Fitting a minibinder to a DUF4325 domain

The surface our binder covers, on a DUF4325 domain-containing protein from Pseudomonadota, is made largely of glycine-rich loops and the short helical stretches beside them. Much of its backbone is within reach of the helical, 78-residue binder.

The target: MYQIKIAKDFSRTPGGRHKRLGPASGEEFRDVLVQTLKMHPNENIEIIFDGAEGYGSSFLEEAFGGLVRLNLFPDNIIRDRLILTANSPDFETYVSETKQYIRDAISRKSIRR

The starting binder: SREELRRRMEEGLEDYREEMERSPGFDESYLRALVKDFVEFYAGELEEGDEEFLRELLRNIRRDYRVHQRRRRAEAAQ

Modelled complex:
């Protein structure tokens, strides 16, 4: 299983949504996710949330909801192969929120036939 | 363009302001880290006058944080 610790491998301080507006953006982390999935096509990818100062909703929605919207990978790969991990209660809320953004993005596609 | 740069800075900080309002865990340490990274991100794009504009924006978001903290303390005391 390939691991990404957001705080160590990307940023201790994840920022806002868009690359053009500020550092460590959701768009930037989405690019990291795309590259990681391409480089590890037959592996689960664990995303560890612990250790960051915090996460904005815009960051999480763009990185993970945006990943779904790109349509570069099957929805089940994103839903099932990204293993979202938090080892403390403070970060479990971010994981739950992120899973909801993934589900919402997939649901929007399913409504359109 | 200088107008586009300033608009970008305003929009970027609005994202932080929104998280401040929504997240119980948003504290002074996180704000300070966000501001530090934000300043570094724009440092190479700033010209004369833009630095003062950015300083004012940062003063405003720090003020908003203090107001937000006072509101949260008042709510917790009820």
């Amino acid at each position: 299983m390939y691991q990404i610790k957001i705080a160590k491998d990307f940023s201790r301080t994840p920022g806002g949504r868009h690359k053009r507006l500020g550092p460590a953006s959701g768009e930037e982390f989405r690019d990291v996710l795309v590259q990681t999935l391409k480089m590890h096509p037959n592996e689960n990818i664990e995303i560890i949330f612990d250790g960051a100062e915090g996460y904005g909703s815009s960051f999480l929605e763009e990185a993970f909801g945006g990943l779904v919207r790109l349509n570069l990978f099957p929805d089940n790969i994103i839903r099932d192969r990204l293993i979202l991990t938090a080892n403390s209660p403070d970060f479990e809320t971010y994981v739950s929120e992120t899973k909801q953004y993934i589900r919402d993005a997939i649901s929007r596609k399913s409504i359109r036939r | 363009s200088r107008e586009e740069l300033r608009r970008r800075m305003e929009e970027g900080l609005e994202d932080y302001r929104e998280e401040m309002e929504r997240s119980p865990g948003f504290d002074e340490s996180y704000l300070r880290a966000l501001v530090k990274d934000f300043v570094e991100f724009y440092a190479g794009e700033l010209e004369e006058g833009d630095e003062e504009f950015l300083r004012e924006l940062l003063r405003n978001i720090r003020r908003d944080y203090r107001v937000h903290q006072r509101r949260r303390r008042a709510e917790a005391a009820q």

Every structure and every change in binding here is predicted, not measured. Each trial mutates the binder and compares the variant with the parent, the best design so far.

Trial 1 is Gly12→Leu with Tyr30→Asn, and against the parent, the predicted advantage goes overwhelmingly to the parent. No reliable complex emerges. Gly12, in the first helix, only grazes target Leu21. Tyr30, in the second, lies against target Thr13, Glu53 and Gly54 and hydrogen-bonds to the loop backbone. Asparagine probably cannot cover that patch, though leucine may also crowd the interface.

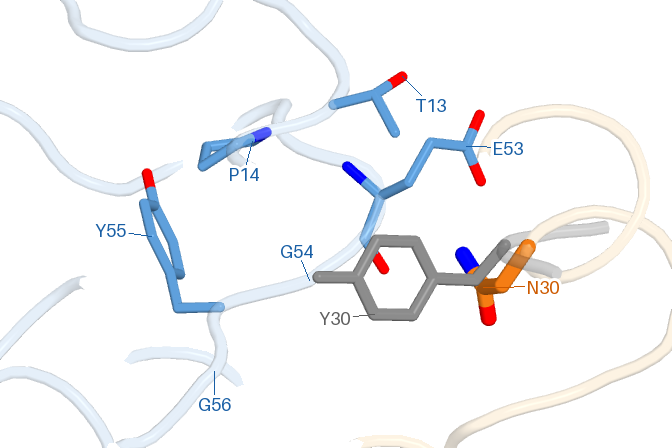
Tyr30→Asn on the parent's pose near target Thr13, Glu53 and Gly54, with the old side chain gray, the new one orange and target residues blue. In every panel, a dashed line is a polar contact in that particular model; only those that persist from model to model count as bonds in the text.

Next to the parent, trial 2's variant, Asp15→Gln with Phe38→Tyr, is predicted to bind worse. Gln15 preserves the packing on target Gly16 and the hydrogen bond to the Arg17 backbone, and position 38 stays peripheral. Elsewhere, binder Arg22 and Tyr42 lose their packing on target Ser57 and Leu21, for no evident reason.

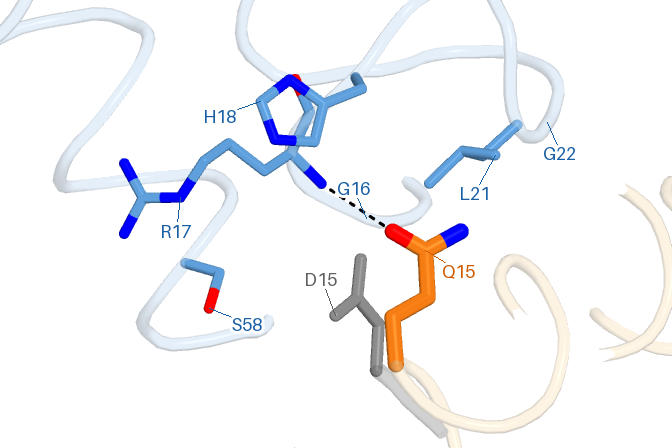
Asp15→Gln beside target Gly16 and Arg17.

Introducing Glu18→Leu and Phe38→Lys in trial 3 sharply decreases predicted affinity, leaving no trustworthy pose. Both original residues only brush the target, so contacts explain little. Perhaps Phe38 supports the binder's own fold.

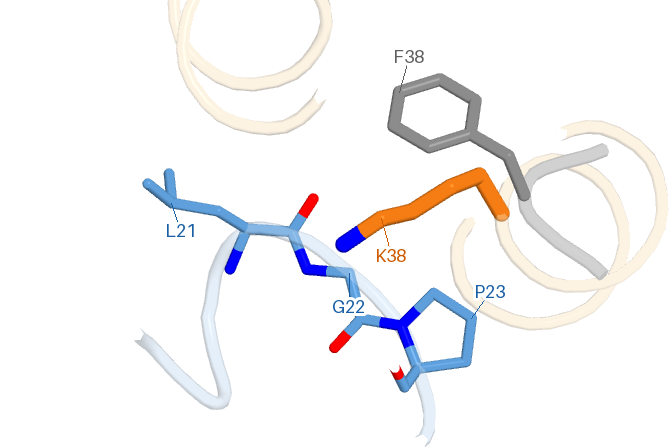
Phe38→Lys on the parent's pose, near target Leu21 and Pro23.

Trial 4 sets Glu11→Leu and Phe41→Gly against the parent, and modelled binding strongly favors the parent. The variant finds no settled position. Leucine cannot reproduce Glu11's salt bridge to target Arg20, and glycine removes a ring that spans the target from Arg20 to Pro23.

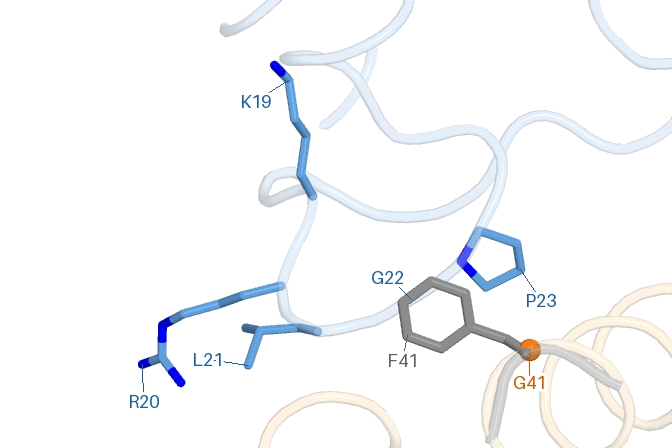
Phe41→Gly on the parent's pose, facing target Arg20 through Pro23.

With Asp15→Trp and Leu34→Tyr, trial 5 is expected to bind far worse. The binder docks differently. Trp15 leaves target Gly16 and Arg17 for His18 and Glu27, while position 34 moves from target Thr13 to His18. The original fit may have no room for these rings.

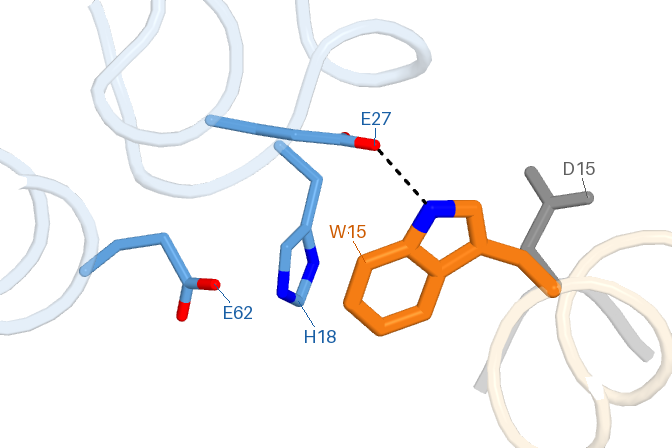
Asp15→Trp near target His18 and Glu27, with the old binder laid onto the new pose.

In trial 6, Arg22→Tyr and Tyr30→Leu greatly lower predicted affinity, and the docking becomes uncertain. The parent's Arg22 hydrogen-bonds to target Ser57. Leucine at 30 is still hydrophobic but lacks tyrosine's flat face and hydroxyl, and either loss could matter.

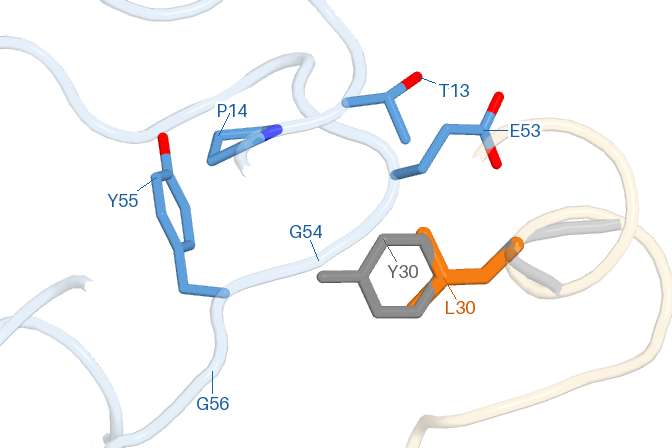
Tyr30→Leu on the parent's pose, near target Thr13, Pro14 and Gly54.

Trial 7 brings Gly25→Leu and Ile61→Leu, and the predicted advantage goes to the variant. Gly25, in the loop between the first two helices, has no steady partner, whereas leucine reaches target Asp90 and Tyr94. Binder Glu19 also gains a hydrogen bond to target Ser57. Position 61, in the third helix, stays off the interface, so the added packing is the likelier cause. Both mutations carry forward.

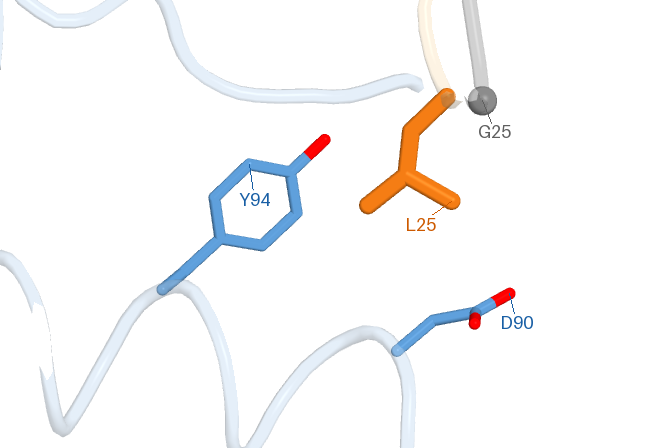
Gly25→Leu beside target Asp90 and Tyr94.

Next to this parent, trial 8's Asp15→Glu and Ala33→Gly variant is modelled to bind better. The longer glutamate keeps the hydrogen bond to the target's Arg17 backbone and now packs against that residue too. Glycine eases off target Thr13, and binder Asp37 settles against target Pro23, although Glu19's new hydrogen bond disappears. The helices may simply seat better, and both mutations stay.

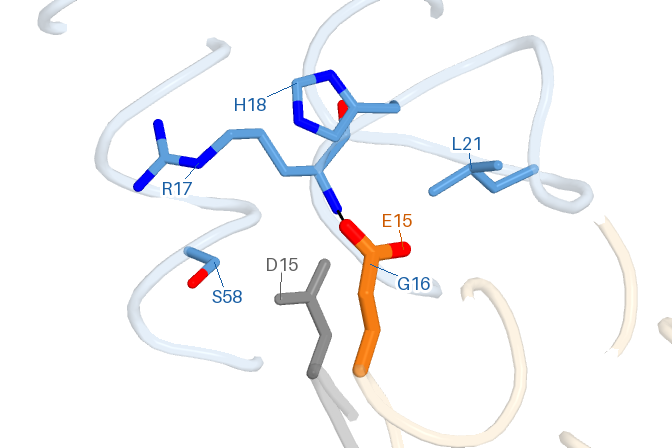
Asp15→Glu beside target Gly16 and Arg17.

Introducing Glu15→Val and Leu25→Arg in trial 9 decreases predicted affinity. Arg25 forms a salt bridge with target Asp90 and a hydrogen bond to the Glu53 backbone, but gives up Tyr94. Val15 loses target Arg17, and binder Tyr16 and Tyr30 lose contacts with the same loop. The new charge pair apparently cannot repay these losses.

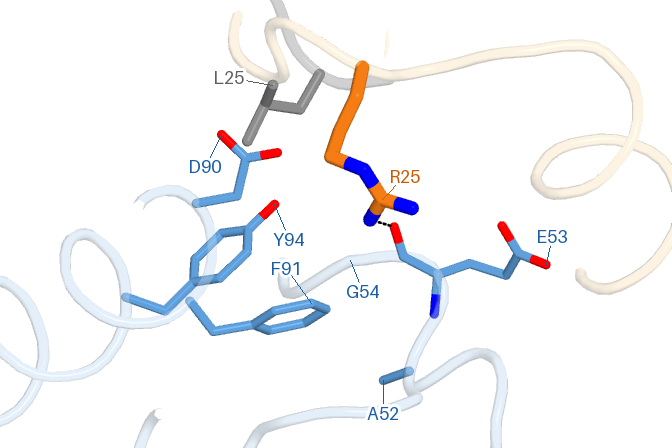
Leu25→Arg among target Glu53, Asp90 and Tyr94.

For trial 10, Glu19→Asn with Leu34→Asp, the computed comparison heavily favors the parent, and no dependable pose remains. Asparagine may be too short to replace Glu19 at target Gly56 and the Ser57 backbone. Aspartate puts a charge where leucine packs on target Thr13, which is probably costly to bury.

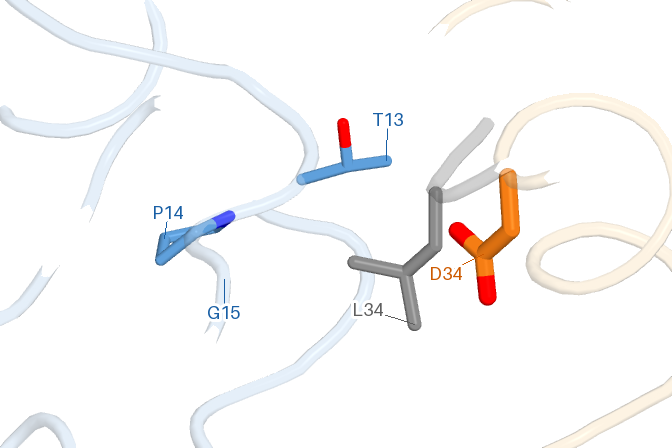
Leu34→Asp on the parent's pose, near target Thr13 and Pro14.

Trial 11, Tyr30→Gln with Gly33→Arg, is predicted to bind worse than the parent. Of tyrosine's target partners, glutamine keeps only Glu53. Arg33 packs on target Thr13 and forms a salt bridge with Glu53, but also approaches the positively charged target Arg12, and binder Asp37 slips off target Pro23. Again, a salt bridge seems a poor trade for broad packing.

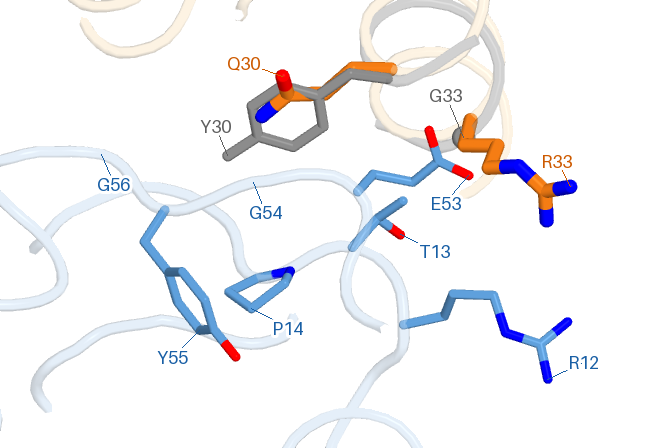
Tyr30→Gln and Gly33→Arg near target Arg12, Thr13 and Glu53.

In trial 12, Arg8→Tyr and Glu19→Gln reduce expected affinity. The binder shifts, and neither new residue holds a steady contact. In the parent, Arg8 hydrogen-bonds to the target's Arg20 backbone despite their like charges, and Glu19 to the Ser57 backbone. Together they may fix the first helix in place.

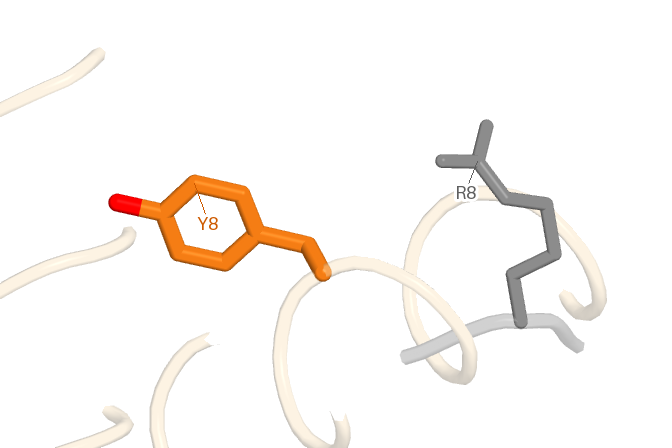
Arg8→Tyr with the old binder laid onto the new pose, where no target residue is close enough to draw.

Trial 13 pits Leu34→Phe and Phe41→Ile against the parent, which wins the prediction by a wide margin. The variant cannot be placed with confidence. A ring at 34 may crowd target Thr13, while branched isoleucine is a poor copy of the flat surface lying over target Arg20 to Pro23.

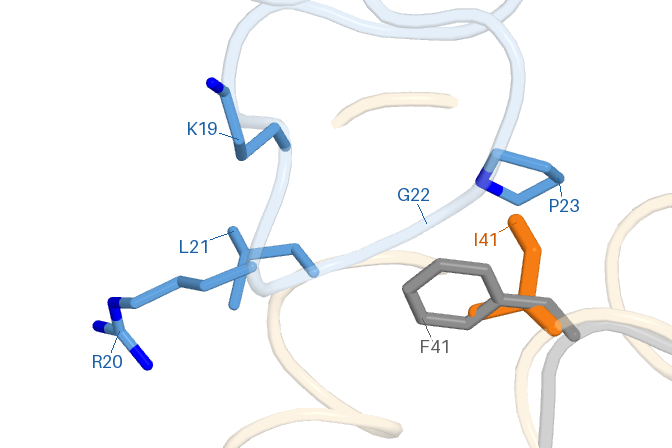
Phe41→Ile on the parent's pose, facing target Arg20 through Pro23.

Carrying Glu15→Leu and Leu34→Trp, trial 14 is modelled to bind far worse, with no convincing complex. Leucine removes the polar side chain beside target Arg17, and tryptophan brings still more bulk to target Thr13. Every replacement of Leu34 has fared badly, though always alongside another mutation.

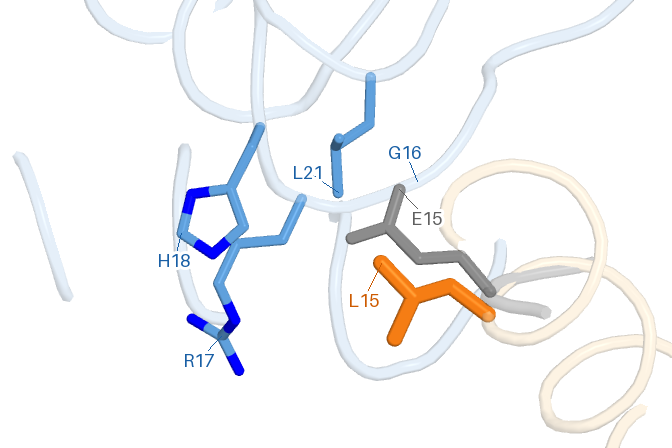
Glu15→Leu near target Gly16 and Arg17.

Introducing Ser23→Asn and Asp27→Ser in trial 15 increases predicted affinity. Both sit in the binder's loop. Ser23 has no steady partner, but asparagine's amide can both donate and accept, and Asn23 hydrogen-bonds to target Tyr94 and the Tyr55 backbone. Ser27 removes a negative charge beside target Glu53, presumably easing repulsion. Binder Tyr30 gains contacts with target Tyr55 and the Gly56 backbone, while Arg22 loses its bond to target Ser57. This variant becomes the parent.

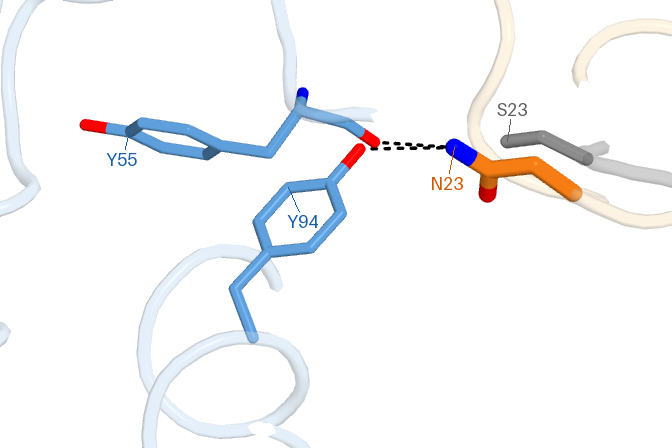
Ser23→Asn beside target Tyr55 and Tyr94.

In trial 16, Ser27→Ala with Gly33→Ala, the predicted advantage lies firmly with the parent, and the pose becomes unreliable. The contacts do not explain this: the original residues only skim target Glu53 and Thr13, and earlier parents accommodate Ala33. Possibly Ser27 helps shape the binder's loop.

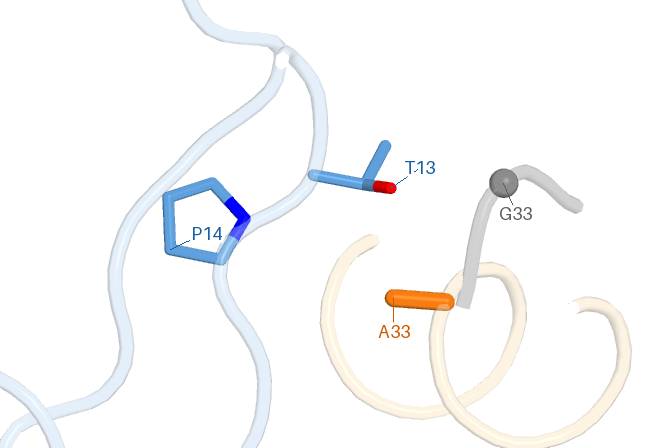
Gly33→Ala on the parent's pose, near target Thr13 and Pro14.

Next to the parent, trial 17's Glu11→Asp and Asp37→Leu variant is expected to bind about equally well. The shorter Asp11 loses the salt bridge to target Arg20, and Leu37 loses a hydrogen bond to target Thr13. Packing on target Leu21 and Pro23 survives, suggesting that neither polar link is essential. The parent stays.

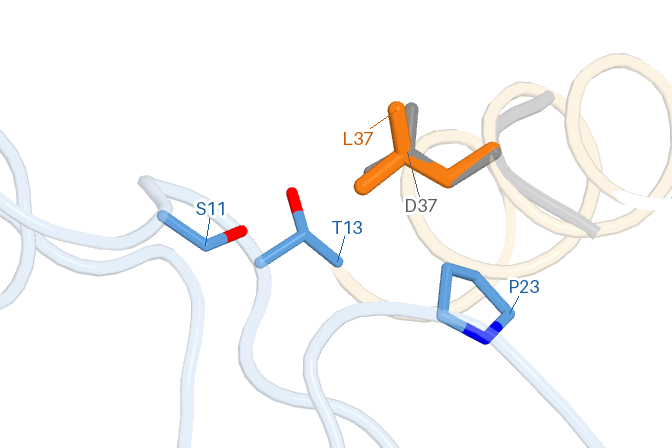
Asp37→Leu near target Thr13 and Pro23.

In trial 18, Tyr16→Thr and Phe41→Ile lower predicted affinity. Threonine no longer reaches target Gly15, isoleucine retains only Pro23 from the ring's broad footprint, and binder Tyr42 stops packing on target Leu21. Since Ile41 can still dock here, Phe34 probably contributes to the larger setback in trial 13.

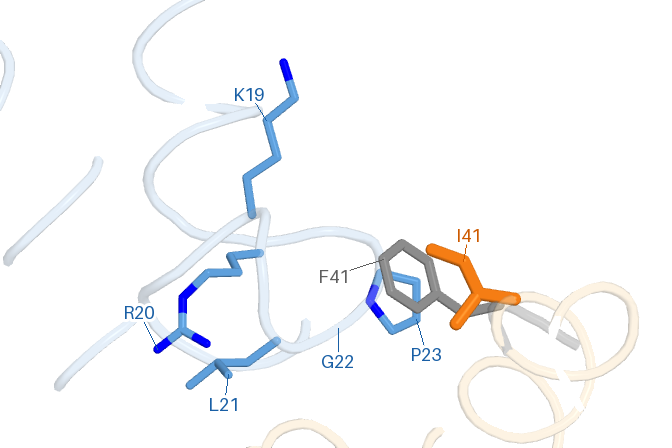
Phe41→Ile facing target Arg20 through Pro23.

The best design is therefore that of trial 15, combining Asp15→Glu, Ser23→Asn, Gly25→Leu, Asp27→Ser, Ala33→Gly and Ile61→Leu. It is predicted to bind far better than the start, through a confidently modelled interface.

Its sequence: SREELRRRMEEGLEEYREEMERNPLFSESYLRGLVKDFVEFYAGELEEGDEEFLRELLRNLRRDYRVHQRRRRAEAAQ

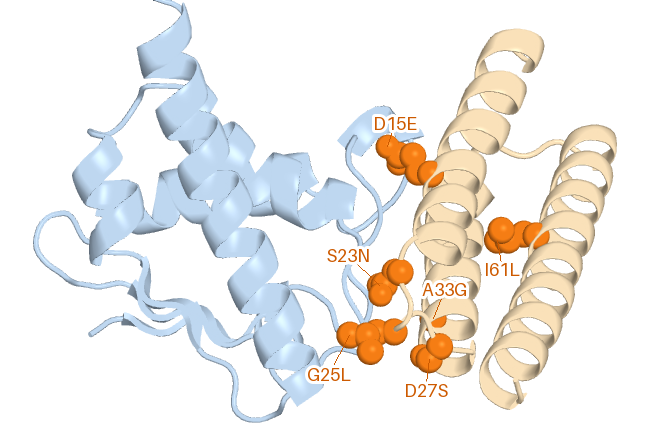
The final complex, with the target pale blue, the binder pale orange and side chains that differ from the start as orange spheres.

So what does this target want? Mutations come in pairs, so individual roles are inferences, but the predictions favor broad aromatic side chains against its loops: binder Tyr30 between target Thr13 and Gly56, Phe41 and Tyr42 around target Leu21, and Tyr16 on target Gly15. They favor polar residues that reach the target's backbone, namely binder Arg8, Glu15, Glu19 and Asn23. Moderately sized hydrophobic residues suit binder position 25, against target Tyr94, and position 34, against target Thr13, with small, uncharged Ser27 and Gly33 nearby. Positions 11 and 37 look more forgiving.

The same predictions argue against shrinking those aromatic residues, putting rings or charge at 34, making 15 hydrophobic, holding an acid at 27 beside target Glu53, and sacrificing packing for a salt bridge.